# Mutational analysis of a nanobody designed against eIF2B subunit alpha

The target was the alpha subunit of translation initiation factor eIF2B from Caenorhabditis elegans. The site considered comprised two helical segments, a strand and an adjoining loop.

Target sequence: MVQESIISSFRGKLENDPSKSTSLATVETLLEVLDRSRATTVAEFQNELNQVVAALEKTDYSSTSIRSAADLFTRFTSLAPAALLDQEDFSQVLDLYRQRARSFIKNVRGSRAKISKCARLFFTHHMNILTHSYSKVVLETILDAHKSGYHLHVWVTESQPDASGKLVFEELKKNGVPTTLVLDSCVGYVMERIQAVLVGAEGVMETGGIINKIGTVNVCIIAKSRHVPVYVCAETIKFVREFPLNQADIPQEFKYRTSVIERNNLELEHPDVDYTAPEFLTLIITDVGAMKPEAVGEELIKMYI

Starting nanobody (VHH) sequence: QVQLQESGGGLVQAGGSLRLSCTTSGRTFSSYAFSWFRQAPGEEREFVGAISWSGGSTDYADSVKGRFTISRDNAKNTFYLQMNSLKTEDTAVYYCAADVRYYSGEFLDSTEYDYWGQGTQVTVSS

A model of the two together, with the target as the first chain:
């Protein structure tokens, strides 16, 4: 009943705001749990959080993204000096956790603006940019550059089968950005006109590779063959401790929107995502700065230490 | 881990030149972006300039553009600040700093850097 209310709140955050990542919705949901908590010990509170995270992982959303975001939330909010842990009244500890959690979430919500500001360093006037799929951070980055006076021309793939590129095309046109919608199969055809590829990520792997909408690896391979830089816009909350080596190594929760454990016959033919190895990526533009893919592992260590 | 050591500071007359060096130890020199900061007495540390891990991108504070040049020599694990047309306003302790992030909207903020040298004094007399 409490878990059902929390799961409903989590789903509502994602359904009512298409721009919200699973990771952000997770940490906002955990803040609700923290705000309502009546725990009297650290162990009691951790058990409460673990039960909620387990329930969220049973949804059809990415369990890897949920677990990674929950680990960051716990680490950032629950790291307290030993002197504070000696407090006789645990409600004071919970209040500190609440203050730290709100600060953490404020920083996470501000990540897209930081990414947009950092990404300006890589734009030039009259630049042709290719983008694939629907990424809120990429869309915000392009619109920010447009408002800042860059004269961009944006080439948007249709991103079949869900055709999410049509939504990107419509939004860019609505805002006065010169935009061309292209078939996914036309990436090689148009790449010689492109100065940079700009994509998002559903997950940034510890190796510096990315998981993103199906077709992303094709775009990145073609870009590399034409010496076109590939910039990935991703919040650090999307960094995960996974080491895929090939497409078979993608965690099943990323591959399909619903659990594939109970459905054996679809997952290998029509994946929703692919893996792009770090060798096909130029830079990852994050809320803490731009970095080479190889540096993601060190940044992850800093986040968890 | 990286350890940083500045050298090349000293006294110079206005209009003169100095070249600062920052020598690093450790196996990961090529994985770091490097920056120069300076701090005059009673002031906060001020960004001077930065260079990417490859040396292909540099950035400079407006106050030093056209006068200062940053370069790096990965074979010697050293990066440099060439300071020309020095002014008395350039008098400060100069620090080298390192970070794995090659570009940040916060490059100007000294709190974004993990590794620092001990500093070298530059004094420009009139």
């Amino acid at each position: 009943m409490v878990q059902e209310s929390i799961i409903s709140s989590f789903r509502g955050k994602l359904e009512n705001d298409p721009s919200k990542s699973t990771s952000l919705a997770t940490v906002e949901t955990l803040l609700e749990v923290l705000d309502r908590s009546r725990a009297t010990t650290v162990a009691e509170f951790q058990n409460e959080l673990n039960q909620v995270v387990a329930a969220l992982e049973k949804t059809d959303y990415s369990s890897t993204s949920i677990r990674s975001a929950a680990d960051l939330f716990t680490r950032f909010t629950s790291l307290a000096p030993a002197a504070l842990l000696d407090q006789e009244d645990f409600s004071q500890v919970l209040d500190l956790y609440r203050q730290r959690a709100r600060s953490f979430i404020k920083n996470v919500r501000g990540s897209r603006a930081k990414i947009s500001k950092c990404a300006r360093l890589f734009f030039t006037h009259h630049m042709n940019i290719l983008t694939h799929s629907y990424s809120k951070v990429v869309l915000e980055t392009i619109l920010d550059a447009h408002k800042s006076g860059y004269h961009l021309h944006v080439w948007v793939t249709e991103s079949q089968p869900d055709a999410s590129g049509k939504l990107v095309f419509e939004e860019l046109k609505k805002n006065g950005v010169p935009t061309t919608l292209v078939l996914d199969s036309c990436v090689g055809y148009v790449m010689e006109r492109i100065q940079a590829v700009l994509v998002g990520a559903e997950g940034v792997m510890e190796t510096g590779g990315i998981i993103n909408k199906i077709g992303t690896v094709n775009v990145c391979i073609i870009a590399k063959s034409r010496h076109v830089p590939v910039y990935v816009c991703a919040e650090t909350i999307k960094f995960v401790r996974e080491f895929p080596l090939n497409q078979a190594d993608i965690p099943q929760e990323f591959k399909y929107r619903t659990s594939v454990i109970e459905r054996n016959n679809l997952e290998l033919e029509h994946p929703d995502v692919d893996y792009t190895a770090p060798e096909f990526l130029t830079l990852i533009i994050t809320d803490v700065g731009a970095m080479k893919p190889e540096a993601v592992g060190e940044e992850l260590i800093k986040m968890y230490i | 881990q990286v350890q940083l050591q500045e050298s090349g500071g000293g006294l110079v007359q206005a209009g003169g030149s100095l070249r600062l060096s920052c020598t690093t130890s450790g196996r990961t020199f090529s994985s770091y972006a490097f920056s120069w900061f300076r701090q005059a007495p009673g002031e906060e540390r001020e960004f001077v300039g930065a260079i990417s891990w490859s040396g292909g991108s540099t950035d400079y504070a407006d106050s030093v553009k056209g006068r200062f040049t940053i370069s790096r020599d990965n074979a010697k694990n050293t990066f440099y600040l060439q300071m020309n047309s020095l002014k008395t306003e350039d008098t400060a302790v100069y620090y080298c700093a390192a970070d794995v992030r090659y570009y940040s909207g916060e490059f100007l903020d000294s709190t974004e850097y993990d590794y620092w040298g001990q500093g070298t004094q530059v004094t420009v007399s009139s």

All structures were computed, and every binding outcome was inferred from them rather than measured. Residues were numbered sequentially along each chain, not by an antibody scheme. The starting design had no reliable predicted pose on the target.

## 1. Valine 100 to threonine and glycine 105 to aspartate

Both mutations lay in the binder's third complementarity-determining region (CDR3), where neither original residue had assignable contacts. The resulting binder was predicted to be as poor as the starting design. The added polarity produced no dependable pose, and the mutations were dropped.

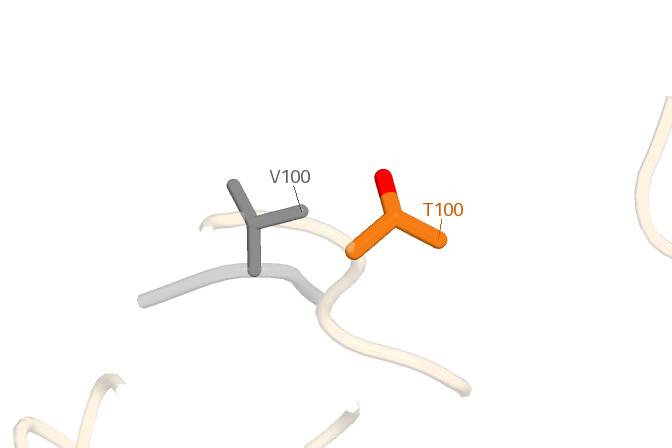
Valine 100 to threonine, with the old binder overlaid on the new pose, the old side chain gray and the new one orange; target residues, blue elsewhere, were too distant to draw. The close-ups each come from a single predicted structure, whose polar contacts are dashed; the text goes by what most predictions agree on, which may be fewer bonds.

## 2. Valine 100 to threonine and phenylalanine 107 to tryptophan

Like Val100, binder Phe107 in CDR3 had no defined partner. Introducing these mutations left predicted binding equally poor. The larger aromatic ring did not settle the pose in this background, and neither change was kept.

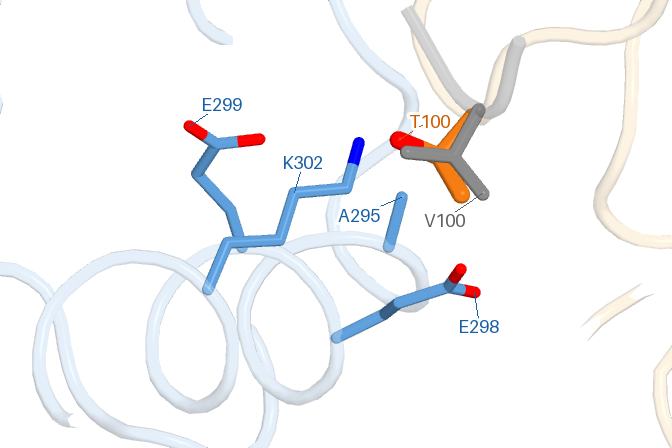
Valine 100 to threonine, with target Ala295, Glu298, Glu299 and Lys302.

## 3. Valine 100 to threonine and glutamate 106 to aspartate

This candidate paired the threonine with a shorter acidic side chain in CDR3, again at positions without established contacts. In this variant, the modelled interaction remained as weak as before. Placement was still uncertain, and the starting design was retained.

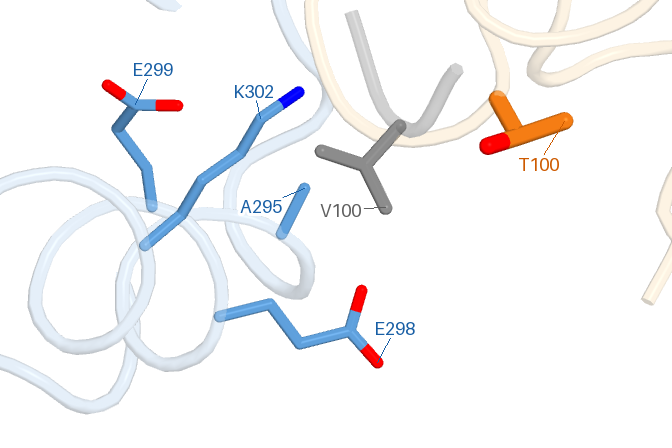
Valine 100 to threonine in this candidate, with target Ala295, Glu298, Glu299 and Lys302.

## 4. Tyrosine 32 to lysine

Binder Tyr32 in CDR1, which had no assignable contacts, was exchanged for a flexible, positively charged residue. With this mutation included, the binder was predicted to track the starting design closely. No credible pose emerged, and the lysine was discarded.

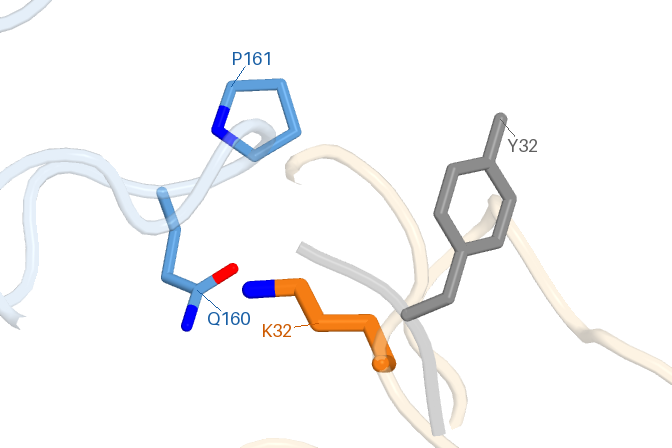
Tyrosine 32 to lysine, with the old binder overlaid on the new pose and target Gln160 and Pro161 drawn.

## 5. Tyrosine 102 to phenylalanine and serine 104 to proline

These mutations removed hydroxyl groups from two CDR3 positions that had no defined partners. Carrying both, the binder was predicted to bind far better than the starting design, and it became the best design so far.

A defined pose appeared. Binder Phe102 rested against target Leu121 and Phe122 and formed a main-chain hydrogen bond with target Ala290, while binder Pro104 lay against target Cys118 and Leu121. Less polar side chains probably suited this hydrophobic patch, and proline, which restricts backbone rotation, may have steadied the loop. This candidate did not separate the two contributions.

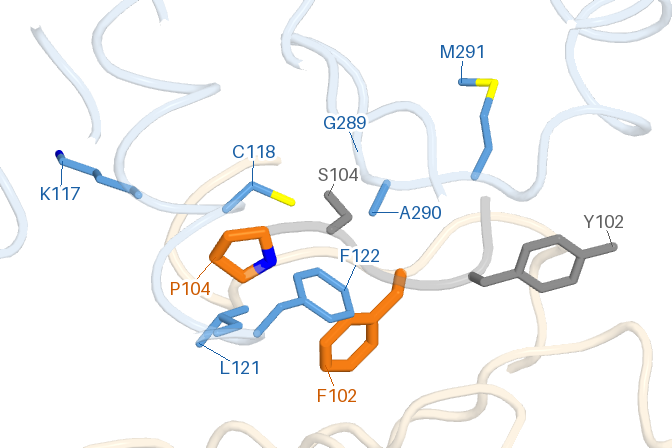
Tyrosine 102 to phenylalanine and serine 104 to proline, with target residues including Cys118, Leu121, Phe122 and Ala290.

## 6. Valine 100 to threonine and proline 104 to serine

Binder Val100 only grazed target Ala290, Met291, Ala295 and Glu299, whereas Pro104 sat against target Cys118 and Leu121. For this variant, binding was expected to decrease relative to the best design so far, and it was not adopted.

Thr100 remained marginal and Ser104 made no persistent contact, although binder Phe107 gained packing against target Lys117. Loss of the proline's packing and rigidity was the likelier cause, but the mutations were not tested separately.

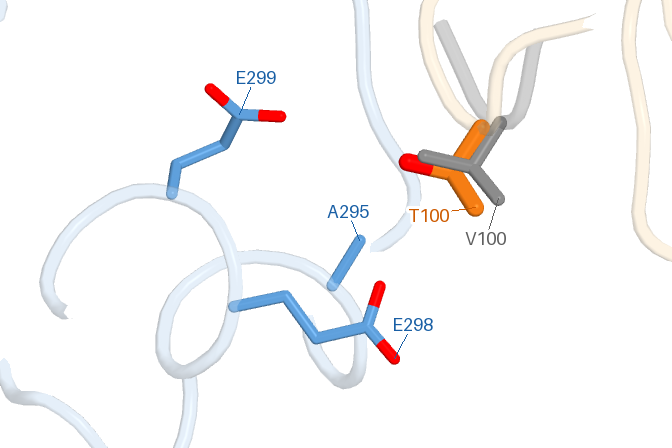
Valine 100 to threonine, with target Ala295, Glu298 and Glu299.

## 7. Valine 100 to threonine, phenylalanine 102 to tyrosine and tyrosine 103 to phenylalanine

Beside the lightly engaged Val100, binder Phe102 contacted target Leu121, Phe122 and Ala290, and Tyr103 lay on target Val288 and Gly289. The binder resulting from these three mutations was predicted to be about as tight as the best design so far, which stayed in place.

Tyr102 preserved the packing and main-chain hydrogen bond, Phe103 only brushed target Leu121 and Val288, and Thr100 stayed peripheral. With Pro104 present, position 102 apparently accepted either aromatic residue.

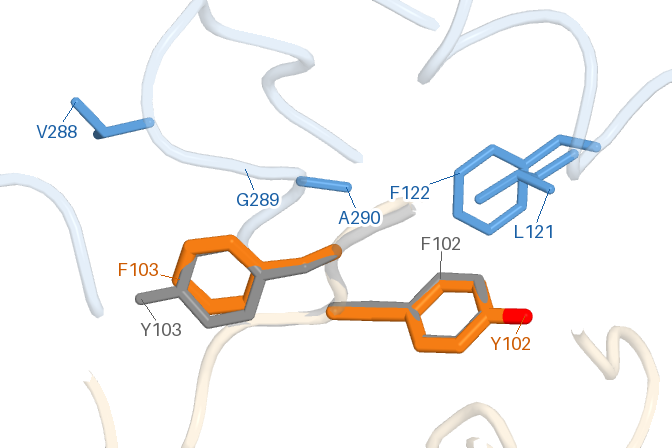
Phenylalanine 102 to tyrosine and tyrosine 103 to phenylalanine, with target Leu121, Phe122, Val288, Gly289 and Ala290.

## 8. Valine 100 to isoleucine, phenylalanine 102 to tyrosine and proline 104 to serine

This candidate enlarged the peripheral Val100 and reverted both binder residues covering target Cys118, Leu121 and Phe122. Introducing these mutations sharply lowered predicted binding, and they were rejected.

The binder could no longer be placed reliably. The likely reason was restoration of the starting Tyr102 and Ser104 pair, although an effect of isoleucine could not be excluded.

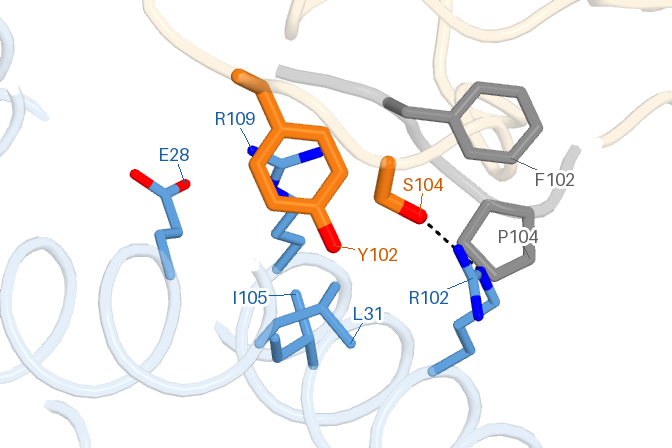
Phenylalanine 102 to tyrosine and proline 104 to serine, with the old binder overlaid on the new pose and target Glu28, Leu31, Arg102, Ile105 and Arg109 drawn.

## 9. Valine 100 to threonine, phenylalanine 102 to tyrosine and proline 104 to leucine

The mutations again affected the binder's glancing Val100 contact and the two residues sharing target Leu121. In this variant, the modelled interaction was greatly weakened, and nothing was carried forward.

No dependable pose remained. Because Thr100 and Tyr102 had been tolerated in candidate 7, suspicion fell on Leu104, suggesting that hydrophobicity alone could not replace proline's shape or backbone constraint.

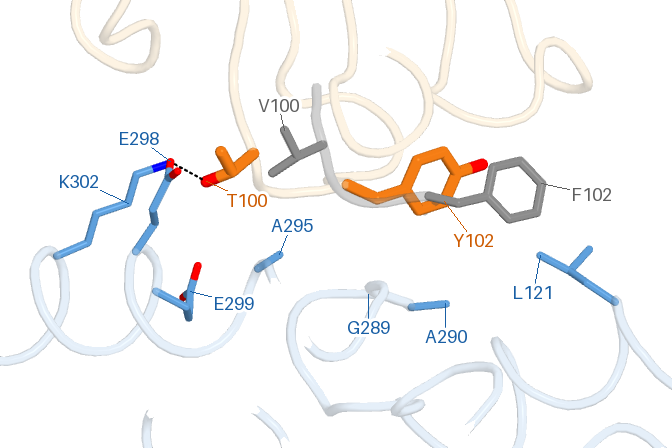
Phenylalanine 102 to tyrosine and valine 100 to threonine, with target residues including Leu121, Ala290, Ala295 and Glu299.

## 10. Serine 57 to tryptophan, valine 100 to phenylalanine and proline 104 to aspartate

Binder Ser57 in CDR2 hydrogen-bonded to the backbone of target Leu121 and touched Phe122. Binder Val100 skimmed the surface around target Ala295, and Pro104 met target Cys118 and Leu121. With all three mutations included, the binder was predicted to roughly match the best design so far, and it did not replace it.

Trp57 reached target Phe122, Tyr231 and Leu283, Phe100 met target Glu298, and Asp104 retained target Leu121. However, binder Trp53, Arg101 and Tyr103 lost packing against target Phe122, Glu299 and Gly289, respectively. The new aromatic contacts may have offset these losses and made proline dispensable here.

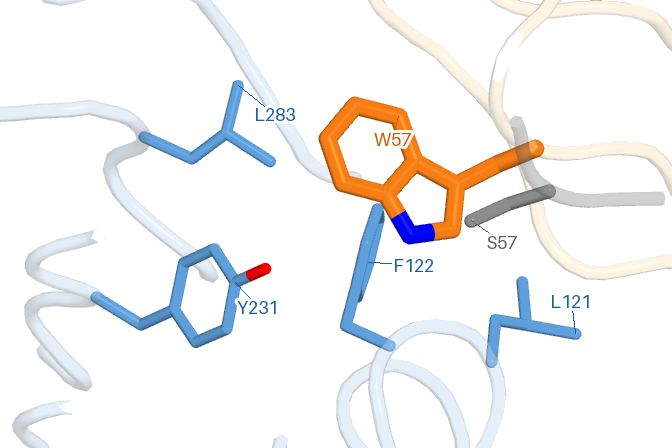
Serine 57 to tryptophan, with target Leu121, Phe122, Tyr231 and Leu283.

## 11. Arginine 27 to phenylalanine, serine 31 to aspartate, glycine 56 to aspartate and valine 100 to arginine

Binder Arg27 and Ser31 in CDR1 and Gly56 in CDR2 had no lasting target contacts, and Val100 had only its faint ones. Carrying the four mutations, the binder was predicted to bind better and became the best design so far.

Arg100 lay along target Ala295 and formed a salt bridge with Glu298. Asp31 formed a salt bridge with target Lys292 but approached the like-charged Glu294. Phe27 and Asp56 stayed unengaged, while binder Phe107 gained contact with target Lys117. Charge complementarity plausibly explained the gain, although no mutation was isolated.

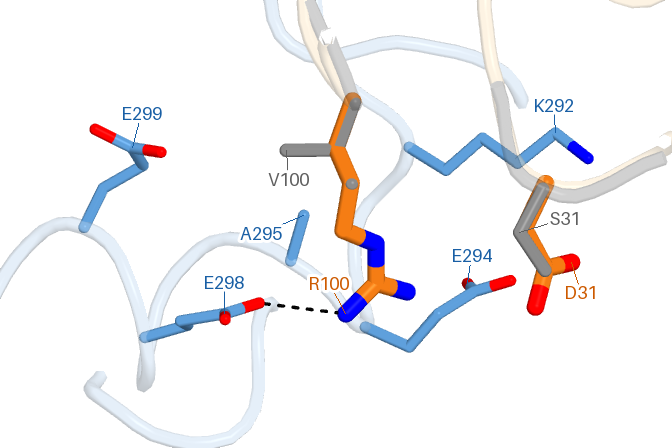
Valine 100 to arginine and serine 31 to aspartate, with target Lys292, Glu294, Ala295, Glu298 and Glu299.

## 12. Alanine 33 to valine, phenylalanine 34 to methionine and phenylalanine 107 to tryptophan

Binder Ala33 and Phe34 in CDR1 made no consistent target contact, while Phe107 leaned on target Lys114 and Lys117. For this variant, binding was expected to increase, and it became the best design so far.

Trp107 kept target Lys114 and exchanged Lys117 for Asp287 and Val288, while binder Tyr103 lost its Val288 contact. The larger ring may have bridged helix and loop better, though it had not rescued candidate 2, which lacked a settled pose. Val33 and Met34 remained unengaged, so contacts could not explain any contribution from them.

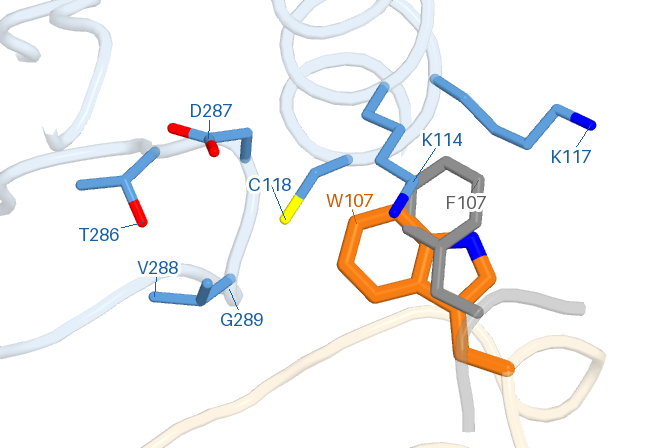
Phenylalanine 107 to tryptophan, with target residues including Lys114, Lys117, Asp287 and Val288.

## 13. Arginine 101 to tyrosine

Binder Arg101 in CDR3 formed a salt bridge with target Glu299, hydrogen-bonded to the Val288 backbone, and packed against both residues and Met291. The binder resulting from this mutation was predicted to be far looser than the best design so far, so arginine was retained.

The pose became unreliable. Tyrosine presumably could not reproduce the positive charge and flexible reach that linked the target's loop to its acidic helix.

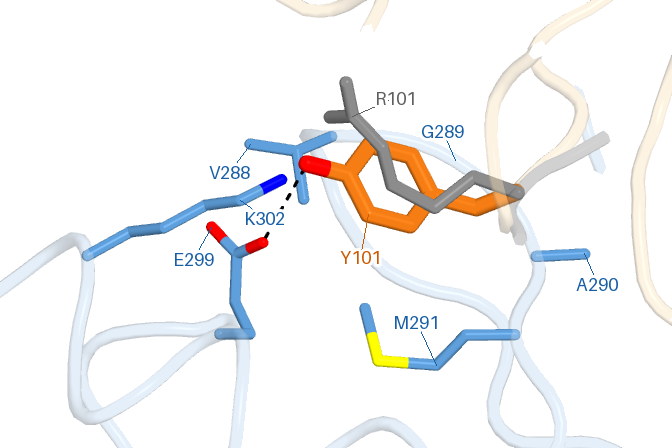
Arginine 101 to tyrosine, with target residues including Val288, Met291 and Glu299.

## 14. Proline 104 to tryptophan

Binder Pro104 now nestled against target Lys117, Cys118 and Leu121. Introducing tryptophan greatly lowered predicted binding, and proline was kept.

Trp104 contacted target Lys114, Lys117 and Cys118 but not Leu121. Binder Trp107 lost target Asp287 and Val288, although Tyr103 regained the latter. Binder Asp99 and Asp114 also approached target Glu299 and Glu298, respectively. The bulky ring probably displaced CDR3, disrupting packing and bringing like charges together.

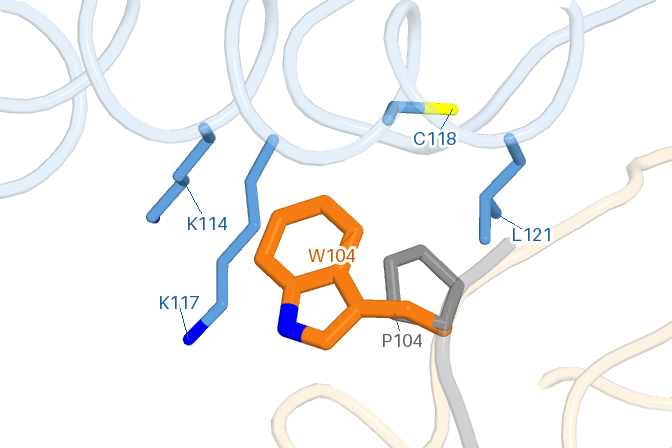
Proline 104 to tryptophan, with target Lys114, Lys117, Cys118 and Leu121.

## Final design and target preferences

Candidate 12 was the best overall, combining its own mutations with those of candidates 5 and 11. It had a confidently modelled interface and was predicted to bind far better than the starting design.

Final sequence: QVQLQESGGGLVQAGGSLRLSCTTSGFTFSDYVMSWFRQAPGEEREFVGAISWSGDSTDYADSVKGRFTISRDNAKNTFYLQMNSLKTEDTAVYYCAADRRFYPGEWLDSTEYDYWGQGTQVTVSS

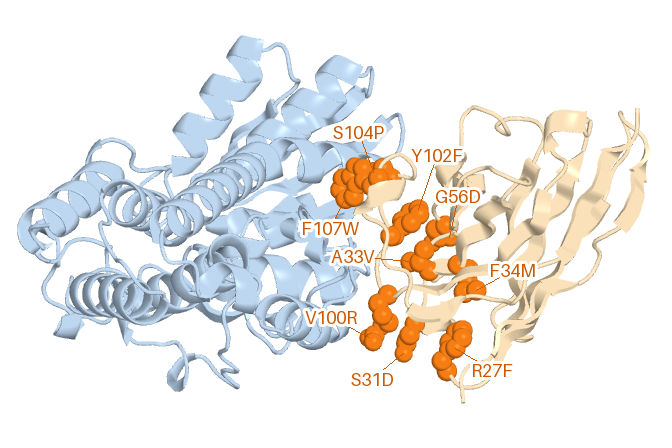
The final complex, with the target pale blue, the binder pale orange and side chains differing from the start as orange spheres.

The predictions favored a hydrophobic center flanked by complementary charges. At the center, an aromatic binder residue at 102 covered target Leu121 and Phe122, with a compact proline at 104 beside target Cys118. Binder Trp53 and Ser57 added contacts around target Phe122, and Trp107 spanned target Lys114, Asp287 and Val288.

Among the charged positions, binder Arg101, paired with target Glu299, had the most direct support. Binder Arg100, Glu106 and Asp114 formed further salt bridges with target Glu298, Lys117 and Lys302, respectively. The value of binder Asp31 was doubtful, since the final model retained its proximity to target Glu294 but not its salt bridge.

The predictions disfavored tyrosine at 101 and, more tentatively, acidic groups near target Glu298 and Glu299. Candidates with serine, leucine or tryptophan in place of Pro104 all fared worse, and aspartate there was tolerated in a candidate that also added aromatic contacts elsewhere.